The target is DNA topoisomerase IV from Aureicoccus marinus.

Target sequence: MVLLVCLSSCVEQPQRNCKDHHTGDYWVIIEQNGKKDSTLISRTEELQIEEYQQRRDTSYLRWLNDCEFVLRMANPKNKQEEKPLRFKIVSSDETSYAFEYSLVKDKGNPLKGVAIKKR

Starting nanobody, numbered sequentially rather than by an antibody scheme: EVQLVESGGGTVQPGGSLRLSCEVSGTGIRPVYMGWDRQAPGKQRELVATINNFGVITYADSVKGRFAISRDKDKNTVYLEMNNLKPEDTAVYYCDVLFVNLATDLVYQSWGQGTQVTVSS

Predicted structure:
């Protein structure tokens, strides 16, 4: 009977509740090469719209399970943008989540970021 | 209005240690990344270390294993413990915070005024 309260991870960080982040508006921030970039996104059950530097891009979204989803750009401008990306939510709280992402076909060293829910 | 108060800089001999701290104050902000940049004389500003609101840390390759970043999540304070300091670490070190302004819902970044670290024999 040792596993009492303190182990229940009850206080530290709620177990990931990835479904709370399936839709909504977020600032998505990615750090790469010493630079942080932020993008405003709007996510629905089927689409994610991203706004960055006066460019607006739509992606088709498909959830693989509660915490992982694939984005594929609807109107890619080059071959790199044709490649779908897989995202995995790795930690979350009520207003934000941390994630990793990589190409679906190349899961090498995934990149990382944070999403902050607006409102 | 956001204010960043840095402390802990100074002059040490090679192999020495310093601990920088930066307290972030201001109403209506949500910090997302906190960290340190540095700028040596004649060089461009470069990232030294960051920590985000989930505790994910990034270091520049030149400081890995010697520097340690941490934050006090209750006080919006970020620390940089610098060990085994070398002459090439001489620079002005700037606290760096990326945050959401809760009134505008926009993302901003601020830097402190900088604190001088000098490593010389």
């Amino acid at each position: 009977m040792v596993l009492l309260v303190c182990l229940s991870s009850c206080v530290e960080q709620p177990q990931r509740n990835c479904k709370d982040h399936h839709t909504g508006d977020y600032w998505v921030i990615i750090e790469q090469n010493g630079k942080k970039d932020s993008t405003l996104i709007s996510r629905t059950e089927e689409l994610q719209i991203e706004e960055y530097q006066q460019r607006r891009d739509t992606s088709y979204l498909r959830w693989l399970n509660d915490c992982e989803f694939v984005l594929r750009m609807a109107n890619p401008k080059n071959k790199q943008e044709e490649k779908p990306l897989r995202f995995k939510i790795v930690s979350s709280d009520e207003t934000s989540y941390a994630f990793e992402y990589s190409l679906v076909k190349d899961k090498g060293n995934p990149l990382k970021g944070v999403a902050i829910k607006k409102r | 209005e956001v204010q960043l108060v840095e402390s802990g800089g100074g002059t040490v001999q090679p192999g020495g240690s310093l601990r920088l701290s930066c307290e972030v104050s201001g109403t209506g902000i949500r910090p997302v990344y906190m960290g340190w940049d540095r700028q040596a004389p004649g060089k461009q500003r470069e990232l030294v270390a960051t920590i985000n609101n989930f505790g994910v840390i990034t270091y520049a390759d030149s400081v890995k294993g010697r520097f340690a970043i941490s934050r006090d999540k209750d006080k919006n304070t970020v620390y940089l413990e610098m060990n085994n300091l070398k002459p090439e670490d001489t620079a002005v070190y700037y606290c760096d915070v990326l945050f959401v302004n809760l009134a505008t819902d926009l993302v901003y970044q601020s830097w402190g005024q900088g604190t001088q670290v000098t490593v010389s024999s």

All structures and binding outcomes here are computed predictions, not measurements.

Problem: Would L106V, in CDR3, strengthen how the binder grips the target?

Solution: No, predicted binding stays roughly where it was. The binder's Leu106 only grazes target Trp27, and the shorter valine does the same, so there is apparently little packing to lose. The starting design remains the parent, the best design so far and the basis for the next mutant.

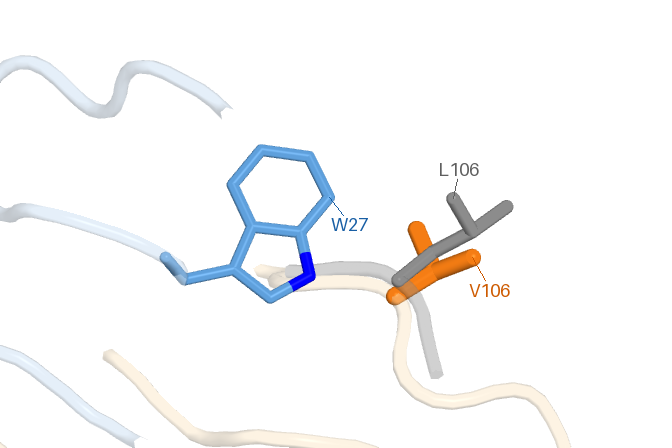
L106V beside target Trp27, with the old side chain gray, the new one orange and the target blue. Only one of the repeated predictions is pictured each time, with dashes for its possible hydrogen bonds; some don't hold up in repeat predictions, and the text doesn't count them.

Problem: Which tag fits the CDR3 mutant A103D: better, worse or tie?

Solution: Better, by prediction. Neither alanine nor the negatively charged aspartate holds a steady contact with the target, and the binder's Thr58 loses its hydrogen bond to target Glu31, so the contacts do not explain the gain. A103D is carried forward.

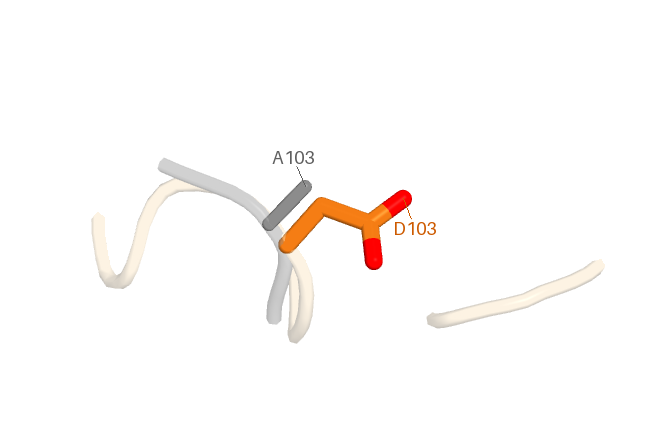
A103D, with no target residue near enough to draw.

Problem: Is combining R30Q, Y33L, F54R and L98I, across all three CDRs, harmful or helpful?

Solution: Very harmful, the prediction says, and the mutant cannot be placed reliably on the target. The parent's Phe54 lies against target Ser91, Ser92, Ser96, Tyr97 and Ala98, an uncharged patch that may suit a flat ring better than arginine. The binder's Arg30 hydrogen-bonds to target Thr95 and Ser96, while its Tyr33 and Leu98 both cover target Ile29 and Lys36. Any of these substitutions could be responsible, and none is kept.

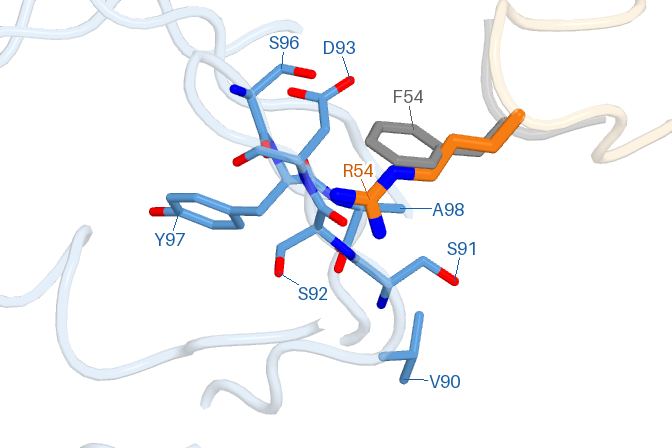
F54R, laid onto the parent's pose, with target Val90 to Asp93 and Ser96 to Ala98.

Problem: Any binding penalty from V100I with P107V's reverse, V107P, both in CDR3?

Solution: None; it's a predicted bonus. The binder's Ile100, a carbon larger than valine, keeps target Ile116 and also reaches Trp27. Its Pro107 retains valine's contacts with target Trp27 and Ser38, and its Leu106 now settles against that tryptophan too. Fuller cover of the aromatic ring may help, as may a loop stiffened by proline, but the effects cannot be separated. Both substitutions join the parent.

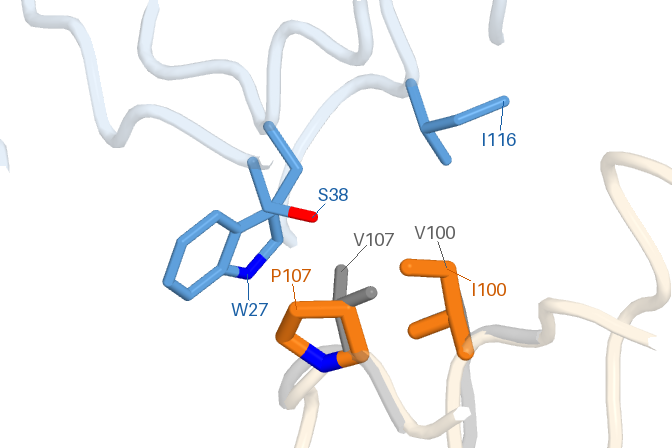
V107P and V100I with target Trp27, Ser38 and Ile116.

Problem: Can you tell me if N52L, in CDR2, compromises binding?

Solution: Yes, predicted binding is badly compromised, with no dependable pose. The parent's Asn52 rests on target Val114. Leucine would seem a natural partner for valine, and that contact alone does not explain why it fails in this setting. The parent stays.

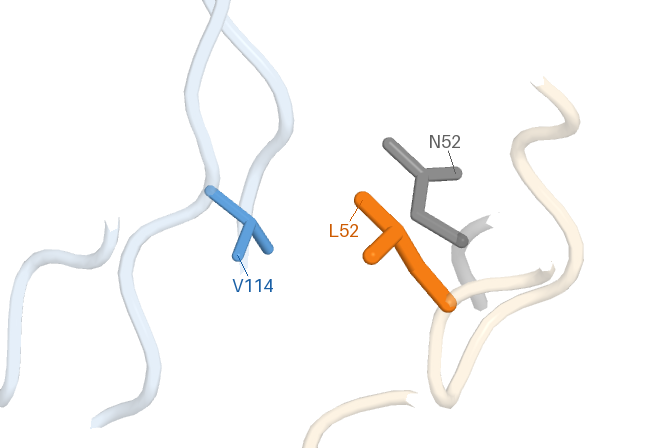
N52L beside target Val114.

Problem: Would R30G, N52S, L98F and D105K together strengthen the binder's grip?

Solution: No, the modelled grip is far weaker, and the pose is uncertain. The parent's Asp105 forms a salt bridge with target Lys118 and a hydrogen bond to the backbone of target Arg119, so lysine could bring like charges together. Glycine also removes the binder's Arg30 side chain, while Ser52 shrinks and Phe98 enlarges a packing residue. Blame cannot be assigned, and the set is dropped.

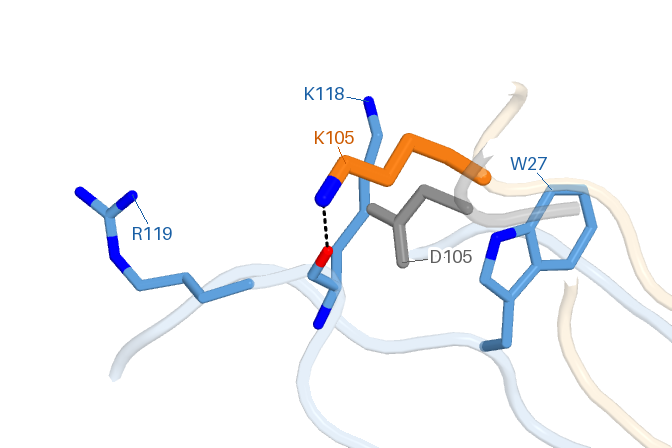
D105K with target Trp27, Lys118 and Arg119.

Problem: Better, worse or tie for the mutant carrying P31L, F54Y, I100V and P107V?

Solution: Much worse in the prediction, which finds no convincing complex. The two valines undo the earlier gain around target Trp27. Tyrosine adds a hydroxyl to the binder's closely packed Phe54, and replacing its Pro31 could reshape CDR1, although that proline has no stable target contact. Their separate costs are unknown, and the parent stands.

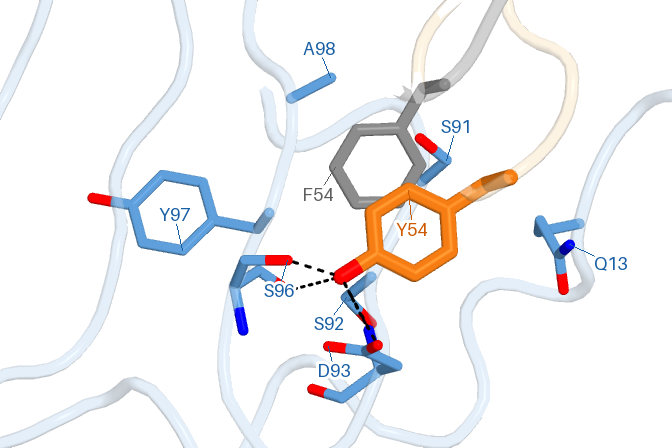
F54Y with target Gln13, Ser91 to Asp93 and Ser96 to Ala98.

Problem: Is pairing Y33L with N52L harmful or helpful?

Solution: Very harmful, apparently, with no trustworthy pose predicted. The parent's Tyr33 spans target Ile29, Lys36 and Val114, sharing that valine with binder Asn52. N52L already fails alone in this parent, so we learn only that Y33L is not enough to rescue it. The pair is set aside.

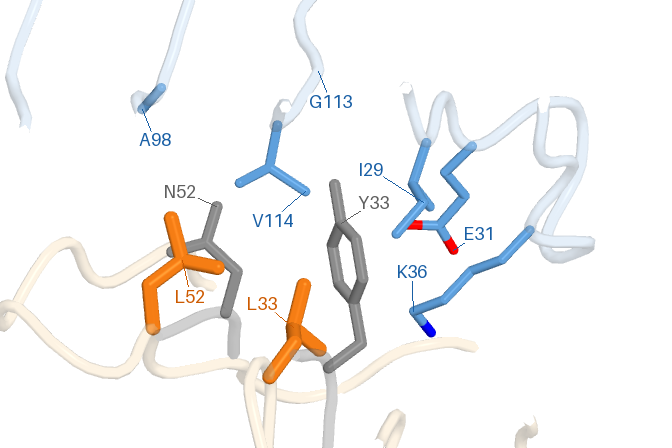
Y33L and N52L with target residues including Ile29, Lys36 and Val114.

Problem: Any binding penalty from N53R, in CDR2?

Solution: Yes, a predicted penalty. The parent's Asn53 only brushes target Ser96, Val114 and Ile116. Arginine makes a salt bridge to target Asp93, hydrogen-bonds to Ser96 and leans on Val114, so the contacts alone would suggest a gain. Perhaps immobilizing a long, charged side chain and stripping away its water costs more than these bonds repay. Asparagine stays.

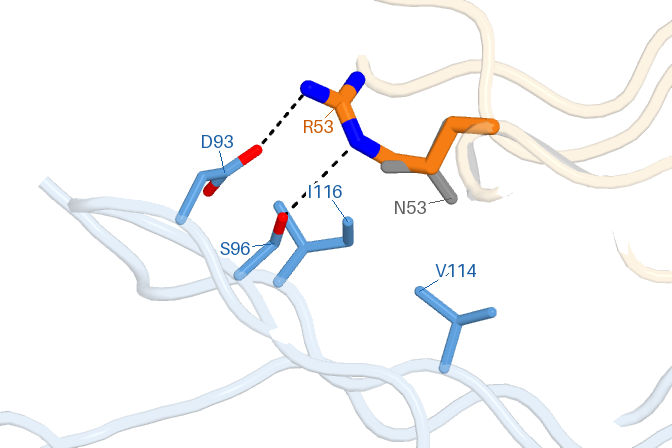
N53R with target Asp93, Ser96, Val114 and Ile116.

Problem: Does G55N, also in CDR2, compromise binding?

Solution: It doesn't; it strengthens predicted binding. Neither residue touches the target consistently, so no direct contact accounts for this. Asparagine is less flexible than glycine and might steady the loop beside the binder's Phe54. G55N enters the parent.

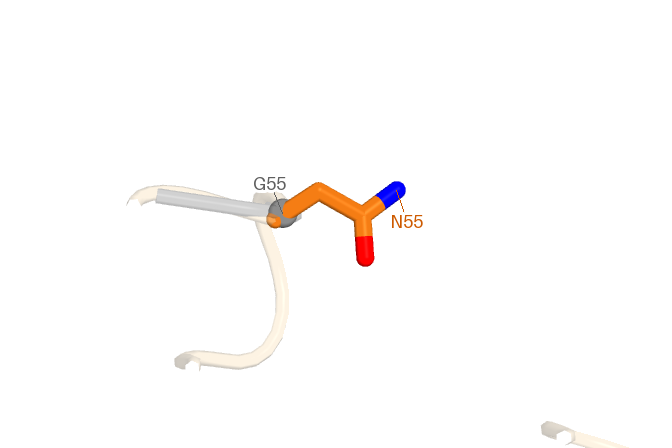
G55N, with no target residue within drawing distance.

Problem: Would Y33D with T50R strengthen the hold on the target?

Solution: No, the predicted hold weakens sharply, and no clear pose emerges. Aspartate puts a charge where the binder's Tyr33 covers the target's nonpolar Ile29 and Val114. The binder's Thr50 skims target Lys36, which could repel an arginine. Either mismatch may matter, and the parent is unchanged.

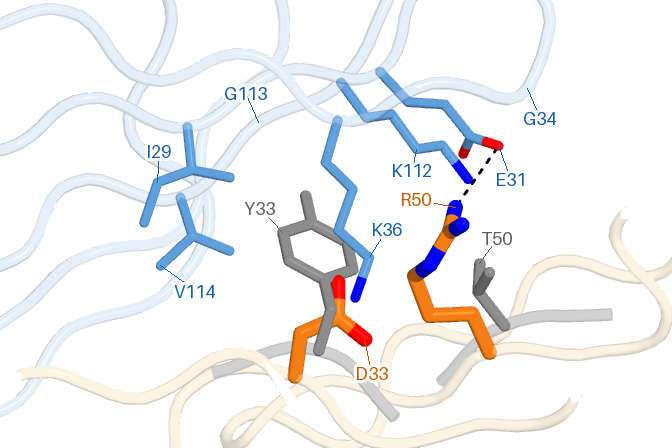
Y33D and T50R with target residues including Ile29, Glu31, Lys36 and Val114.

Problem: How would you tag the mutant with Y33Q, N53L, V56E and P107L: better, worse or tie?

Solution: Worse, by a wide predicted margin. The binder's Gln33 keeps target Lys36 but gives up Ile29 and Val114. Its Val32 loses those same two partners, and its Arg30 comes off target Ile116. Binder Leu53 and Glu56 make only glancing contacts, Leu107 keeps target Trp27 while trading Ser38 for Ile29, and binder Thr58 gains target Glu31. Lost hydrophobic packing by CDR1 is a plausible cause, though no substitution is isolated. The parent stays.

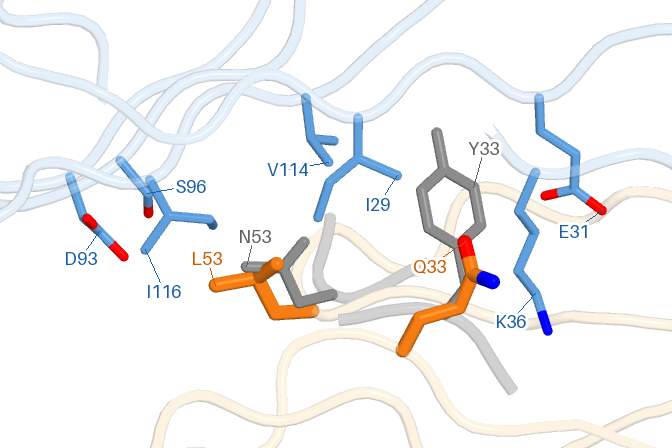
Y33Q and N53L with target residues including Ile29, Lys36, Val114 and Ile116.

Problem: Is N52L harmful or helpful now that the parent carries G55N?

Solution: Strongly harmful again, by prediction. The parent's Asn52 still meets target Val114, whereas the mutant has no reliable pose to inspect. The nearby Asn55 is evidently not enough to make CDR2 accept leucine, and the mutant is dropped.

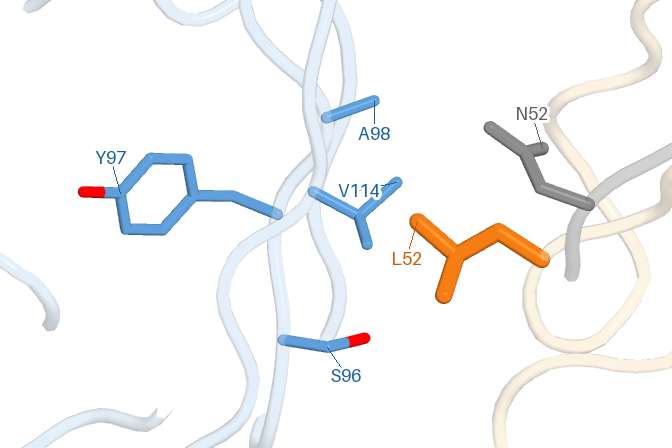
N52L with target Ser96, Tyr97, Ala98 and Val114.

Problem: Any binding penalty from V32M, in CDR1?

Solution: Yes, a large computed penalty. Methionine touches the same target residues as valine: Ile29, Val114 and Ile116. Elsewhere, binder Phe54 loses target Val114 and binder Ile100 loses target Trp27, although binder Thr50 gains packing and a hydrogen bond with target Glu31. The longer side chain may shift the binder at a spot where compact valine already fits. Valine stays.

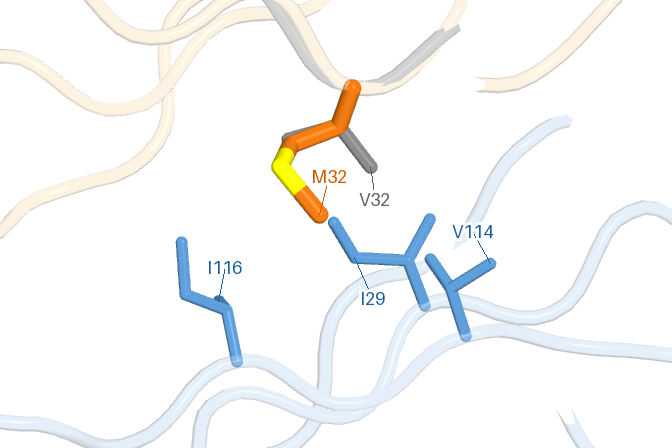
V32M with target Ile29, Val114 and Ile116.

Problem: Can you tell me if Y33I compromises binding?

Solution: No, predicted binding is intact, at about the parent's level. Isoleucine keeps target Lys36, leaves Ile29 and Val114, and picks up Glu31, to which the binder's Thr50 now hydrogen-bonds. These gains may offset the losses, suggesting that an aromatic ring is not essential here. With no clear advantage, Y33I is not kept.

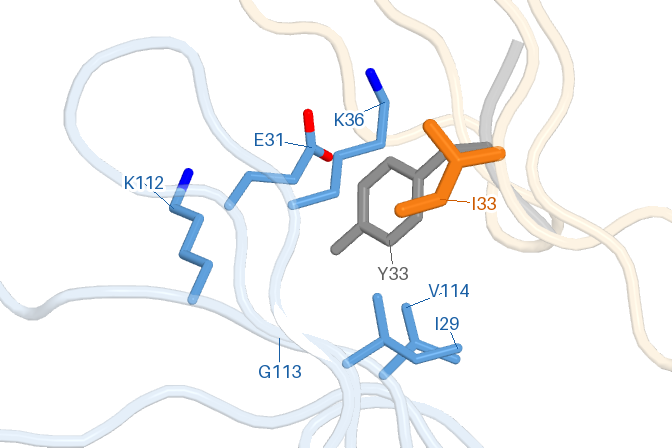
Y33I with target Ile29, Glu31, Lys36 and Lys112 to Val114.

Problem: Would Y33L, N52L, N53L and Q109H together strengthen the grip?

Solution: Yes, they strengthen predicted binding. The binder's Leu33 lies on target Ile29 and Lys36, leaving target Val114 to its Leu52, as binder Val32 and Phe54 also release that valine. Binder Leu53 packs against target Ile116, and binder His109 against target Lys36, where the old residues hardly reached. The framework's Asp37 gains a salt bridge to target Lys36, and binder Val56 meets target Lys112.

The leucines plausibly form a joint nonpolar surface over the target's strands. Since Y33L with N52L fails in an earlier parent, the pair seems to need support from N53L, Q109H, the inherited G55N or some combination. All four substitutions are carried forward.

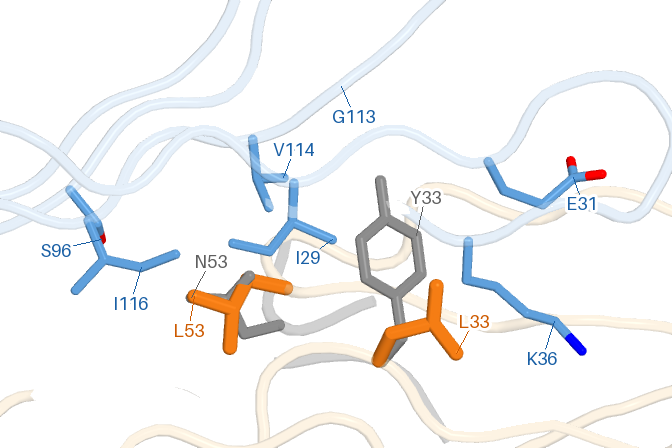
Y33L and N53L with target residues including Ile29, Lys36, Val114 and Ile116.

Problem: Which tag suits D103E, in CDR3: better, worse or tie?

Solution: A predicted tie. The parent's Asp103 has no lasting target contact, and glutamate, with the same charge and one more carbon, only just reaches target Arg119. So light a touch apparently adds little, and aspartate stays.

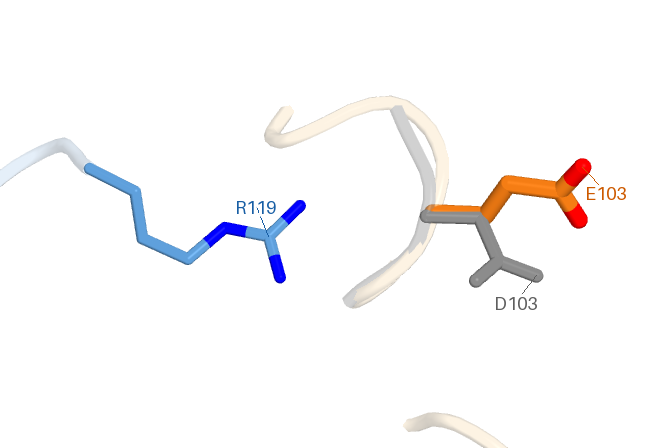
D103E beside target Arg119.

Problem: Is R30K, in CDR1, harmful or helpful?

Solution: Neither, going by the prediction. Lysine keeps the positive charge and the packing against target Ile116 but lacks arginine's hydrogen bonds to target Thr95 and Ser96. Those bonds may be worth little, perhaps because water can replace them. The parent keeps Arg30.

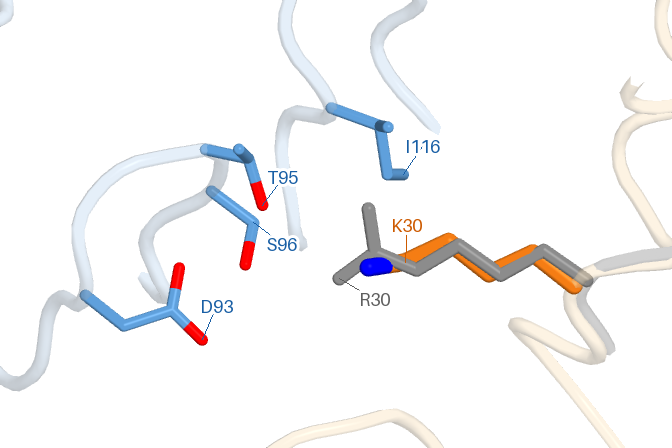
R30K with target Asp93, Thr95, Ser96 and Ile116.

Problem: Any binding penalty from D105P, in CDR3?

Solution: Yes, a heavy one is predicted. Proline preserves the backbone hydrogen bond to target Trp27 and still lies against Lys118, but loses both the salt bridge to that lysine and the hydrogen bond to the backbone of target Arg119. These polar links probably matter, though proline may also strain the loop. Aspartate stays.

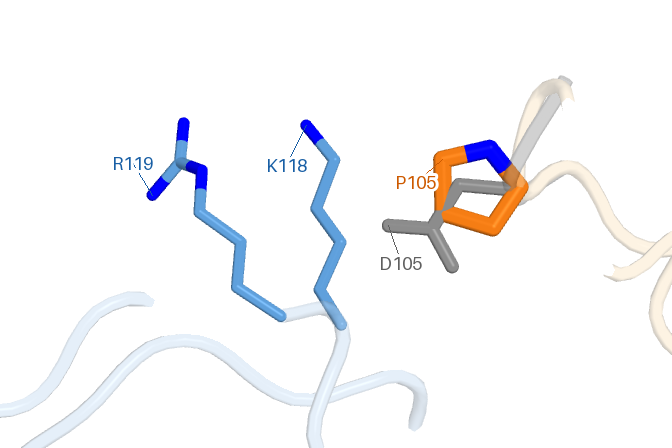
D105P with target Lys118 and Arg119.

The best design overall carries Y33L, N52L, N53L, G55N, V100I, A103D, V107P and Q109H. It is predicted to bind far better than the starting nanobody, with a confidently modelled interface.

Final sequence: EVQLVESGGGTVQPGGSLRLSCEVSGTGIRPVLMGWDRQAPGKQRELVATILLFNVITYADSVKGRFAISRDKDKNTVYLEMNNLKPEDTAVYYCDVLFINLDTDLPYHSWGQGTQVTVSS

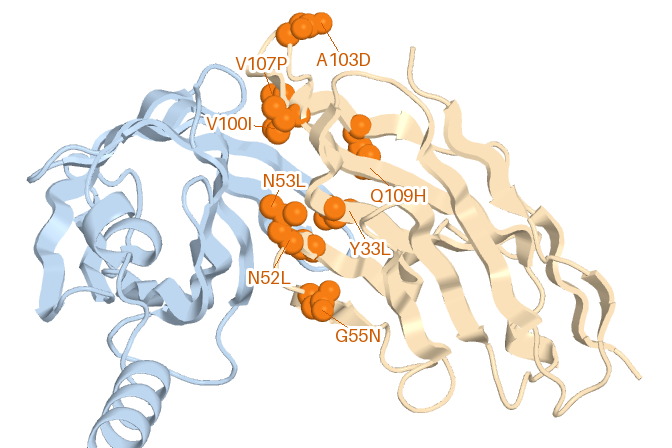
The final complex, with the target pale blue, the binder pale orange and side chains that differ from the start as orange spheres.

The predictions favor a binder that lays nonpolar side chains across the target's strand residues Trp27, Ile29, Val114 and Ile116. The binder's Ile100 and Pro107 cover the tryptophan, while its Val32, Leu33, Leu52, Leu53 and Leu98 share the other three. Its Phe54 sets a ring against the target patch around Ser91 and Tyr97, although replacements there are tested only alongside other substitutions.

Around this packing, the models favor binder acids facing target lysines: Asp105 for Lys118, and Asp37 and Asp96 for Lys36. Binder position 30 accepts arginine or lysine. The binder's Asn55 and Asp103 are favored despite having no steady contacts, and glutamate serves about equally at 103.

In the binder, the predictions argue against lengthening Val32 to methionine, placing arginine at 53 or giving up Asp105. Aspartate and glutamine at 33 are suspect, though both appear only in combinations. Leucine at 52 is best avoided as a lone substitution: it is favored only in the design that also has Leu33, Leu53 and His109.